Side-chain changes in a minibinder against a bacterial pyridoxamine 5'-phosphate oxidase N-terminal domain-containing protein

The binder covered a surface of this protein made up of a helical stretch, neighbouring strands and a loop leading into another helix. It offered aromatic and aliphatic side chains, several acidic groups and exposed backbone.

Target sequence: MHERPDDLAALQQTIDESFRTAGSHLQEIATPDRRPDAAEVAERLTGMRLLVLATSTRDGRPINGPVDGIFYRGRFHFGSSADSLRYRHLTERPAVSATHLPDESFAVTVHGDAEFIDIDADEHAEFRQTLLGIYLPLYGEQWAEMLDTGVWYARINPRKMFTFAMTDLG

Starting binder, 64 residues: SYLKFVKKAIDNQKFLRHYLKMMGGDGNEKKLKEIAEVVLEKYPDDEYFKDFLESDPEEFFARR

The two are predicted to dock like this:
């Protein structure tokens, strides 16, 4: 994982506040002992993790689909074609929701706002190296060349984050 | 220019499947079909790109 102590502290605060204001049904299902802390969440989210990511049409209809999620410095990042419907939605309406749900034993849900980032900018250089570390071993240098074909990166600035883990599913 | 890139990468089928997903998503079906046709011209037995051309794009990318 790439999180620093300050990243983990901010992440933990978001998770705690989200559960503090959550409705009773969620609190009954995701009891405190089933809420992995920020460090465990960041560790489990290391590498590429599929996200189901939801955006909305102008009239409020939700549209979702899978995207490669990269959890970096306490935030999910994702790439997509600049001309995708997903990015057309997010350009006009940045509100986004995403879930990583690999099985019944682990879930992370984030509600927040998408922010487009320039991965060629100096401030994102470490994130760009993280991407190359994940994808070049899998696909070679053509993956890096792909980034010049109209791929944009965005990250989710969380308003709420909910976590769930259960070690004994029976 | 995306087709030129696909032709440059034509020997890297694993990457080209990932590329379809990255360039995919909603609303660009014509571009994706062109990519798949270029790949299938060289690899007519590629089941991933065949499945894409035979599927509704929304359903295909939902399966991931």
């Amino acid at each position: 994982m790439h999180e620093r102590p300050d990243d983990l502290a901010a992440l933990q605060q978001t998770i705690d506040e989200s559960f503090r204001t959550a409705g009773s049904h969620l609190q009954e299902i995701a009891t405190p002992d089933r809420r992995p802390d920020a460090a465990e969440v960041a560790e489990r989210l290391t590498g590429m993790r599929l996200l189901v990511l939801a955006t909305s049409t102008r009239d409020g209809r939700p549209i979702n689909g899978p995207v490669d999620g990269i959890f970096y410095r306490g935030r999910f990042h994702f790439g997509s074609s600049a001309d995708s419907l997903r990015y057309r939605h997010l350009t006009e309406r940045p509100a986004v929701s995403a879930t990583h749900l690999p099985d019944e034993s682990f879930a992370v849900t984030v509600h927040g706002d998408a922010e487009f980032i320039d991965i060629d900018a100096d401030e994102h250089a470490e994130f760009r190296q993280t991407l190359l570390g994940i994808y070049l071993p899998l696909y070679g240098e053509q993956w890096a060349e792909m980034l010049d074909t109209g791929v944009w990166y965005a990250r989710i600035n969380p308003r709420k984050m909910f976590t769930f883990a259960m070690t004994d599913l029976g | 220019s995306y087709l030129k890139f696909v032709k440059k990468a034509i020997d890297n089928q694993k990457f080209l499947r990932h590329y379809l997903k990255m360039m995919g998503g909603d609303g660009n079906e014509k571009k994706l079909k062109e990519i798949a046709e270029v790949v299938l011209e060289k690899y007519p037995d590629d089941e991933y790109f065949k499945d894409f051309l035979e599927s509704d794009p929304e359903e295909f990318f939902a399966r991931r």

All structures were computed, and every effect on binding reflects a prediction model's assessment of the interface, with nothing measured. Each mutant was compared with the parent, the best design up to that point.

At the start, the binder's first two helices lay against the target from Tyr135 to Thr149. The loop after the second helix reached the target's Leu85, and the binder's last residue rested on the target's Leu50 and Pro66.

The first mutant, Tyr19Arg/Asp26Asn, was expected to be a far weaker binder. In the parent, Tyr19 on the second helix had packed against the target's Met146, and Asp26 in the loop had made a backbone hydrogen bond with the target's Leu85. The mutant could not be placed reliably, so neither change could be singled out.

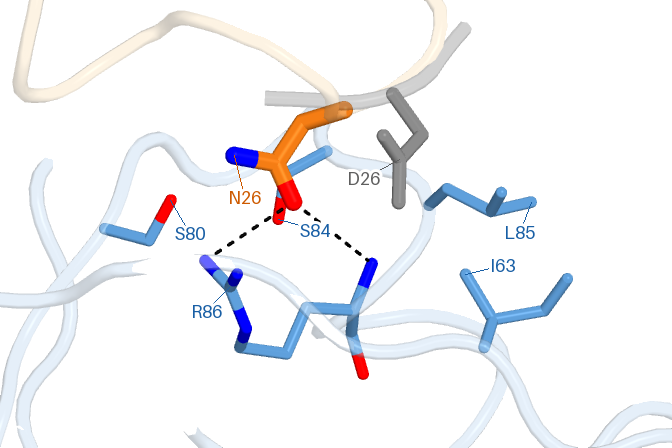
Asp26Asn near the target's Ser80, Ser84, Leu85 and Arg86, with the old side chain gray, the new one orange and target residues blue. Throughout, dashed lines are the polar contacts of just the one model drawn; the discussion ignores those that don't recur across predictions.

Met22Phe was expected to be a stronger binder and became the parent. Near the end of the second helix, the methionine had touched the target's Gly79 and Met146. The phenylalanine kept both and also reached Ser80, Val151 and Tyr153, while its backbone hydrogen bond went to Ser80 in place of Ser81. The binder's Met23 gained contact with the target's Val151. A broad, rigid ring probably filled this largely hydrophobic recess more completely.

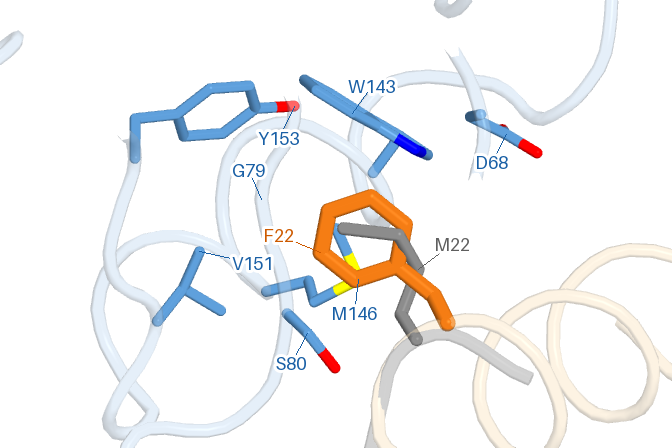
Met22Phe among the target's Gly79, Ser80, Met146, Val151 and Tyr153.

With Tyr19Lys, the expectation was a much weaker binder. The lysine still touched the target's Met146 but lacked the hydrogen bond that the parent's tyrosine made to Thr149. The binder's Met23 also left the target's Val151, and new bonds from Asp26 to the target's Ser80 and Ser84 did not compensate. A flexible, charged chain appeared to be a poor substitute for a ring that could both cover methionine and offer a hydroxyl.

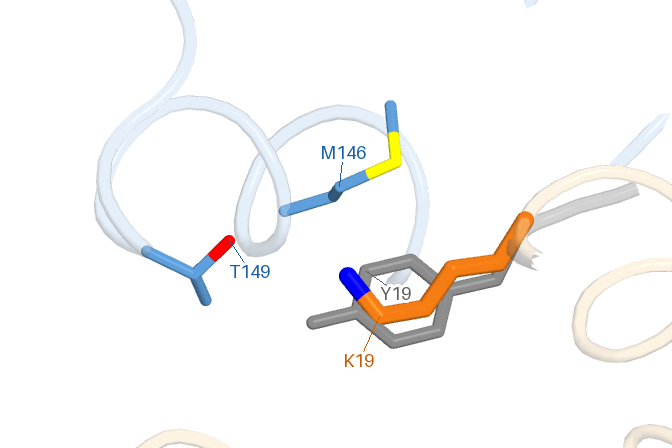
Tyr19Lys beside the target's Met146 and Thr149.

Ala9Asn was expected to be a weaker binder. Both residues packed against the target's Gln142 from the first helix, but the binder's Asn12 lost its hydrogen bonds to Gln142 and the Tyr139 backbone, and Phe22 lost its bond to the target's Ser80. The larger side chain may have nudged the binder out of position.

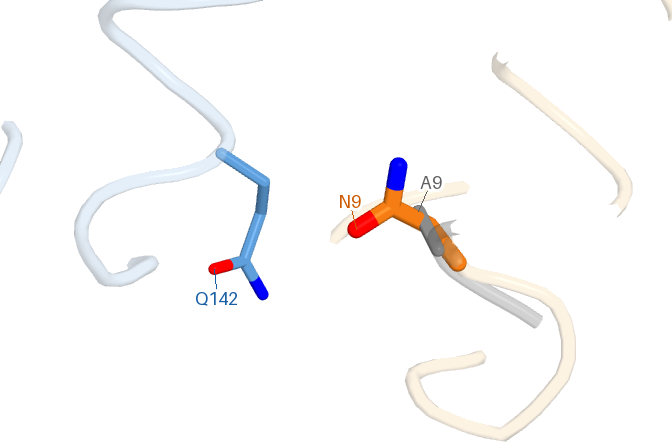
Ala9Asn next to the target's Gln142.

A weaker binder was expected from Gly24Pro/Arg64Ile. In the loop, proline reached the target's Ser84 where glycine had only grazed Ser80, but the backbone bond from the binder's Asp26 to the target's Leu85 disappeared. At the C terminus, isoleucine gave up arginine's salt bridge with the target's Asp68 and most of its packing on Leu50 and Pro66. Either a constrained loop or the missing charge could have been responsible.

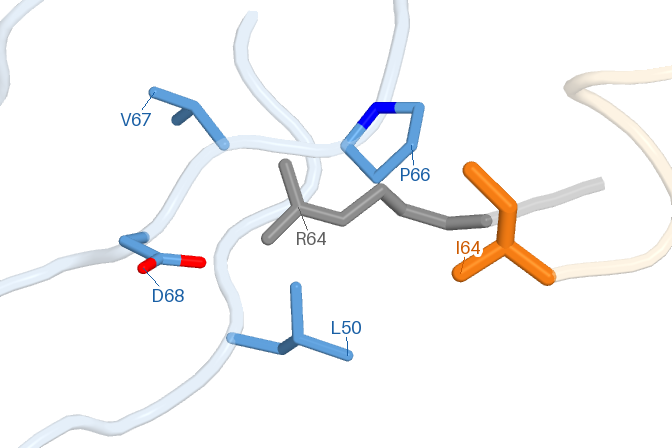
Arg64Ile near the target's Leu50, Pro66, Val67 and Asp68.

Ala9Leu/Tyr19Arg was expected to be a far weaker binder. No dependable binding position emerged to show what replaced the alanine's contact with the target's Gln142, or the tyrosine's with Met146 and Thr149. The leucine may have contributed, but the result agreed with the earlier mutants that had put a positive charge at binder position 19.

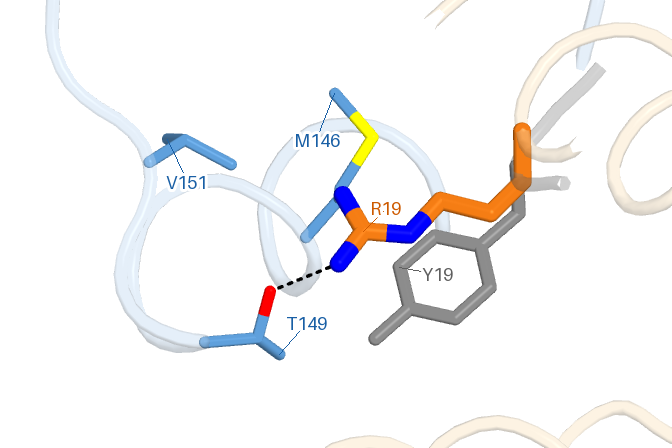
Tyr19Arg beside the target's Met146, Thr149 and Val151.

For Gly24His, the prediction was a weaker binder. The histidine found no stable partner on the target. Just before it in the chain, Phe22 lost the target's Tyr153, and Met23 lost Ser81 and Val151. Although glycine had made little contact itself, its backbone freedom probably let the chain leave the helix while keeping those side chains seated, a reading that also fitted the proline mutant.

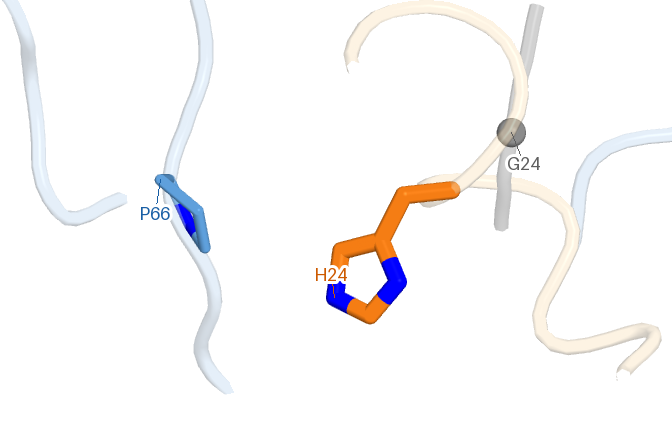
Gly24His with the target's Pro66.

Phe15Asp/Lys31Arg was expected to be a much weaker binder, and its placement on the target was uncertain. The parent's Phe15, on the second helix, had lain against the target's Tyr139, Gln142, Trp143 and Met146, while Lys31 on the third helix formed a salt bridge with the target's Asp83. Since arginine preserved the charge, a carboxylate in the greasy patch was the likelier cause, though neither change was tested alone.

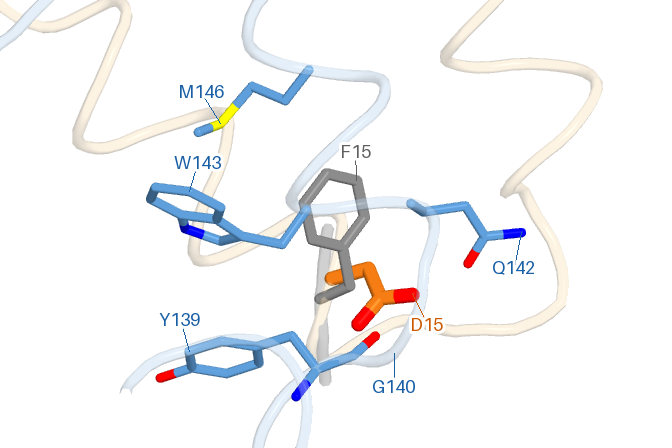
Phe15Asp, laid onto the parent's pose, among the target's Tyr139, Gln142, Trp143 and Met146.

Phe15Leu/Asp26Gly gave a design expected to be a stronger binder, and both changes were carried forward. Leucine held on to the target's Tyr139, Gln142 and Trp143 but no longer reached Met146. Glycine kept the backbone bond to the target's Leu85 without the aspartate's packing, and the binder's Gly25 now bonded to that backbone too. The binder's Lys8 gained a backbone hydrogen bond with the target's Gln142, though some nearby packing was lost. A more pliable loop, a better-fitting hydrophobic residue or both could have accounted for the gain.

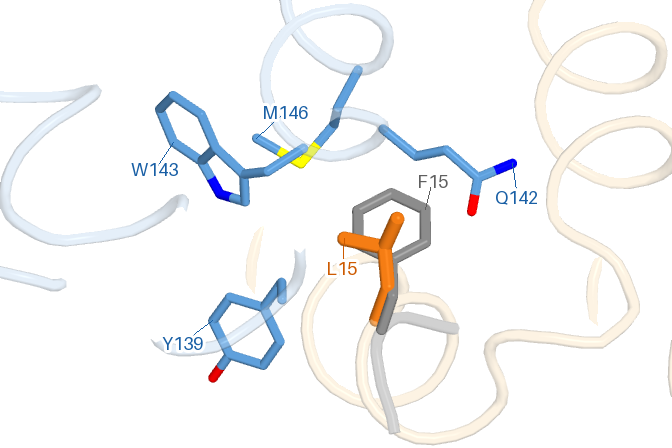
Phe15Leu against the target's Tyr139, Gln142, Trp143 and Met146.

Tyr2Pro was expected to bind about as well as the parent and was not kept. At the start of the first helix, either residue only brushed the target's Thr149. The binder's Gly24 gained a bond to the target's Arg86, and Lys8 lost its packing on the target's Glu145. Position 2 seemed too peripheral to matter much.

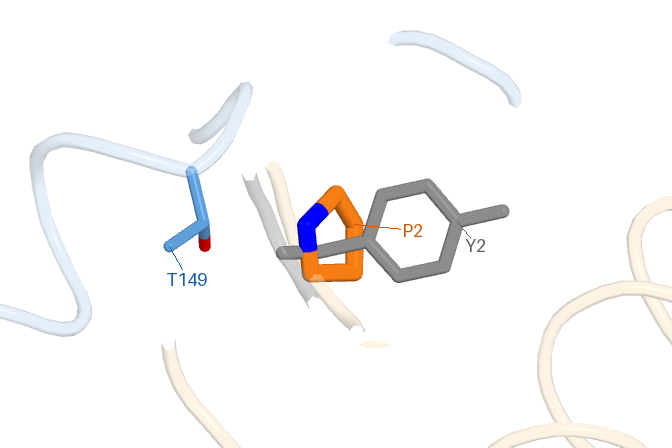
Tyr2Pro near the target's Thr149.

The next mutant, Lys8Ser/Phe61Leu, was expected to be a stronger binder and took over as the parent. On the first helix, serine retained the backbone hydrogen bond with the target's Gln142 but gave up lysine's salt bridge and packing with Glu145. Position 61, on the last helix, hardly reached the target's Pro66 before or after. Elsewhere, the binder's Gly24 and Lys31 gained hydrogen bonds to the target's Arg86 and Ser81, respectively. Contacts at the changed positions did not explain the improvement, but the salt bridge was apparently dispensable.

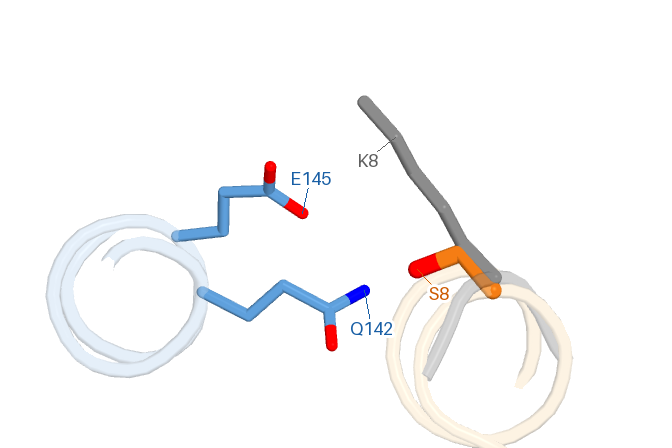
Lys8Ser beside the target's Gln142 and Glu145.

Gly25Met was expected to be a weaker binder. The glycine had made backbone-to-backbone hydrogen bonds with the target's Leu85 and Arg86, whereas methionine packed on Pro66 instead. The binder's Gly24 also lost its bond to the target's Arg86, and Phe22 its bond to the target's Ser80. The added side chain seemed to disturb a close backbone fit that was worth more than the new packing.

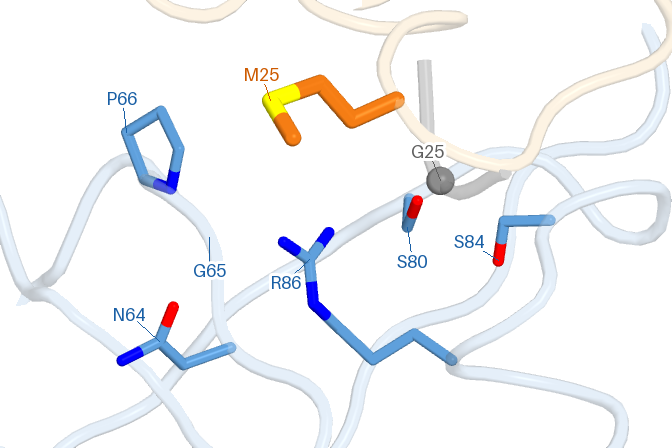
Gly25Met among the target's Pro66, Ser80, Ser84 and Arg86.

His18Asn/Arg64Ala also came out as a weaker binder in the prediction. From the second helix, histidine had packed on the target's Tyr135 and Tyr139 and hydrogen-bonded to Trp143, while asparagine engaged only Tyr139. Alanine still touched the target's Pro66 but lost arginine's bond to that backbone and the salt bridge with Asp68. Both changes removed plausible anchors, so their shares could not be separated.

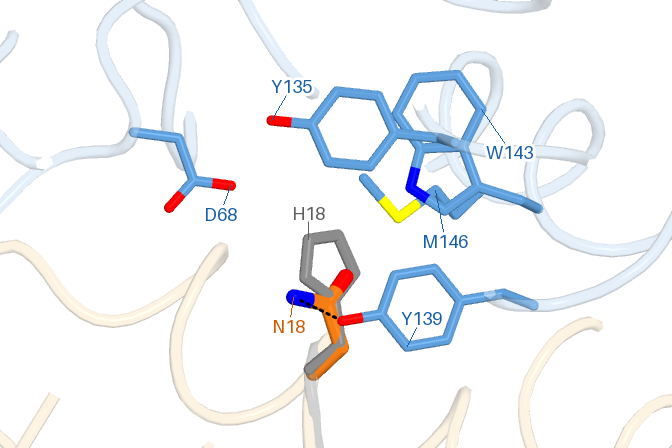
His18Asn near the target's Tyr135, Tyr139 and Trp143.

Phe5Leu/Phe22Leu was expected to be a weaker binder. On the first helix, Leu5 kept the same target neighbours as phenylalanine: Glu145, Met146 and Thr149. Leu22 retained the target's Met146 and Val151 but lost Gly79, Tyr153 and both the packing and the hydrogen bond with Ser80. Together with the earlier methionine comparison, this suggested that position 22 needed the ring's breadth, although a cost at position 5 could not be excluded.

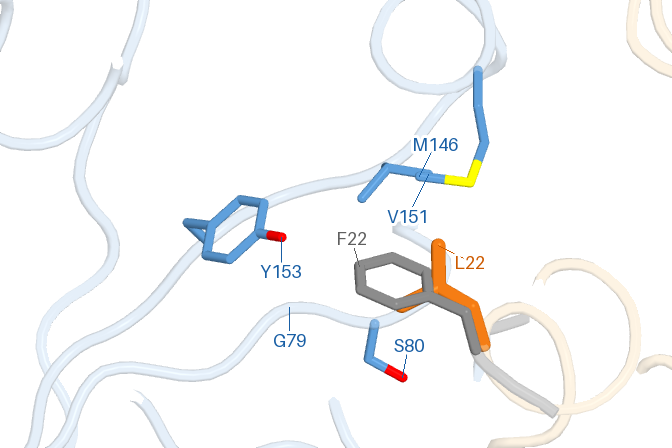
Phe22Leu among the target's Gly79, Ser80, Met146, Val151 and Tyr153.

A far weaker binder was expected from Gly27Ile/Asn28Leu, both in the loop. Isoleucine packed on the target's Asp83 where glycine had skimmed Leu85, and leucine lost asparagine's hydrogen bond and most of its contact with Asp83. The bonds from the binder's Phe22 and Gly24 to the target's Ser80 and Arg86 also went. Hydrophobic bulk probably suited neither the turn nor the carboxylate facing it.

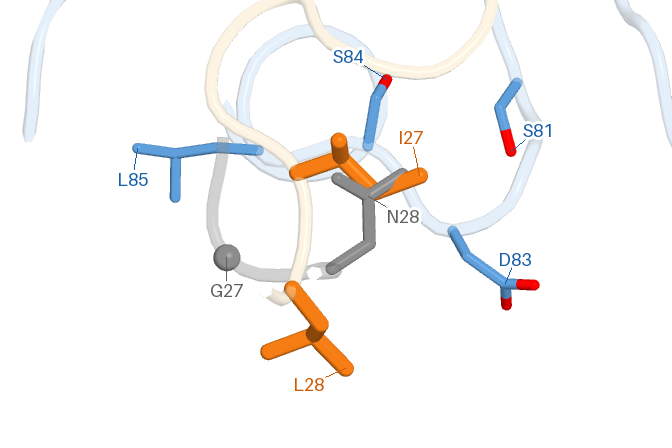
Gly27Ile/Asn28Leu beside the target's Ser81, Asp83, Ser84 and Leu85.

Lys14Arg/Leu15Trp was expected to be a much weaker binder. Locally, the partners were unchanged: arginine, like lysine, bonded to the target's Leu138 backbone and packed on Tyr139, and tryptophan met the target's Tyr139, Gln142 and Trp143. Some packing was gained nearby, but the binder's Ser8, Tyr19 and Gly24 lost their hydrogen bonds to the target's Gln142, Thr149 and Arg86, respectively. The larger pair may have propped the second helix out of its favoured position.

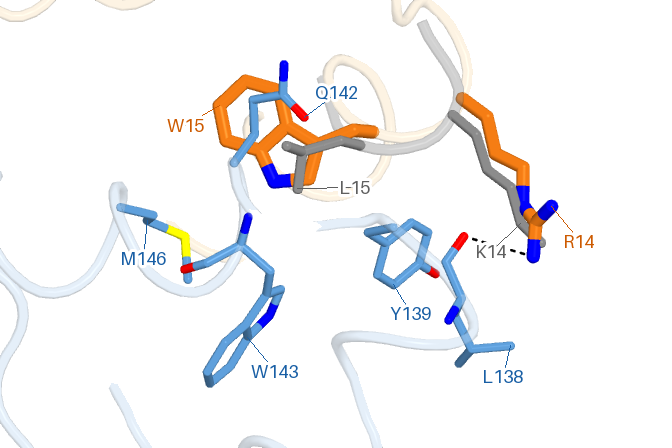
Lys14Arg/Leu15Trp against the target's Leu138, Tyr139, Gln142 and Trp143.

For Met23Ser/Ala62Trp, expected binding was essentially unchanged, and the parent stayed. Serine gave up most of methionine's packing on the target's Ser81 and Val151. On the last helix, tryptophan spread over the target's Val52, Asn64, Gly65 and Pro66, where alanine had made almost no contact. The binder's Gly24 and Arg64 lost hydrogen bonds as well. Gains and losses may have cancelled, or neither position may have mattered greatly.

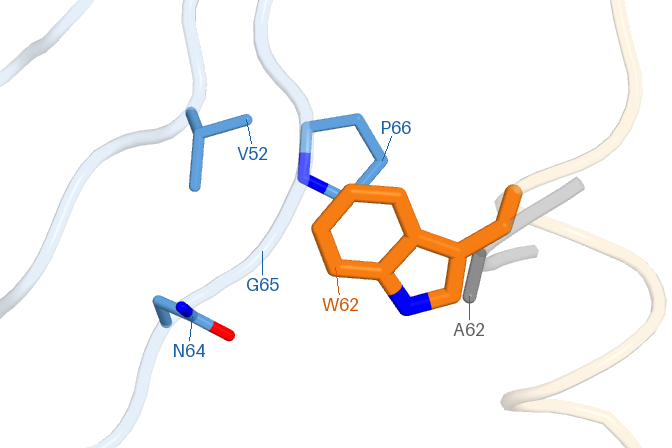
Ala62Trp over the target's Val52, Asn64, Gly65 and Pro66.

Ser8Ile/Asn28Asp was expected to be a far weaker binder. Isoleucine preserved the backbone hydrogen bond with the target's Gln142. Aspartate lost asparagine's bond to the target's Asp83 and nearly all contact with it, and the binder's Gly24 and Gly25 lost their bonds to the target's Arg86. Swapping a hydrogen-bond donor for a like charge beside Asp83 was the more obvious problem, but the isoleucine was not ruled out.

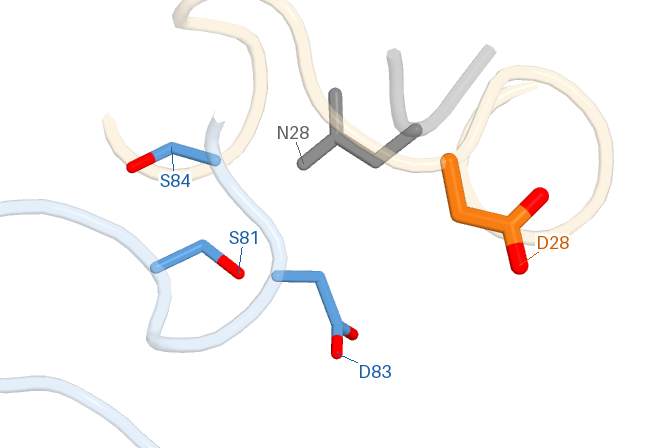
Asn28Asp near the target's Ser81, Asp83 and Ser84.

With Asn12Leu/Lys14Glu, a much weaker binder was expected, and no convincing complex was obtained. In the parent, Asn12, between the first two helices, had hydrogen-bonded to the target's Tyr139 backbone, and Lys14 to the target's Leu138 backbone. Neither new side chain could donate to a backbone carbonyl, which may explain the result.

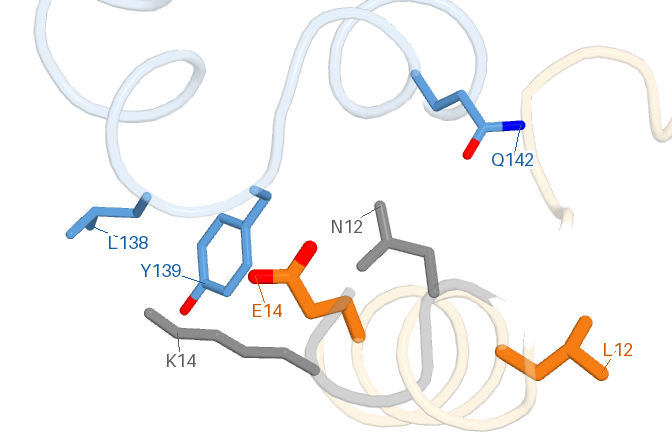
Asn12Leu/Lys14Glu, laid onto the parent's pose, near the target's Leu138, Tyr139 and Gln142.

The best design overall was the Lys8Ser/Phe61Leu mutant, which also carried Met22Phe and Phe15Leu/Asp26Gly. It was expected to be a far stronger binder than the starting design, and its interface was predicted with confidence.

Final binder: SYLKFVKSAIDNQKLLRHYLKFMGGGGNEKKLKEIAEVVLEKYPDDEYFKDFLESDPEEFLARR

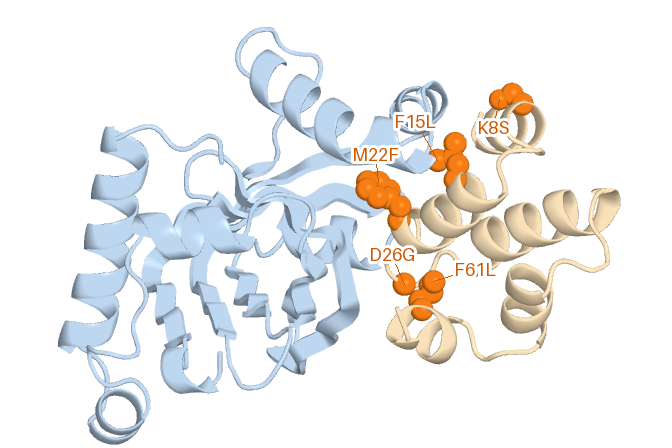
The final complex, with the target pale blue, the binder pale orange and side chains that differ from the start as orange spheres.

The predictions favoured a binder anchored by its second helix. The clearest preferences, each supported by a single change, were phenylalanine at binder position 22, filling the recess by the target's Gly79, Met146, Val151 and Tyr153, and tyrosine at 19, facing Met146 and Thr149. Paired changes pointed less firmly to a moderately sized hydrophobic residue at 15 and histidine at 18, against the target's aromatic patch, and to hydrogen-bond donors at 12 and 14 for the backbone of Leu138 and Tyr139. On the first helix, alanine was preferred to asparagine at 9, and serine sufficed at 8.

The following loop fared best when rich in glycine, especially at binder positions 24 and 25, with its backbone against the target's Leu85 and Arg86. The best design also met the target's Asp83 with Asn28 and Lys31, and its Asp68 with Arg64. The predictions argued against charge at binder positions 15 and 19, added bulk at 14 and 15 together or in the glycine loop, and an acidic or hydrophobic residue at 28.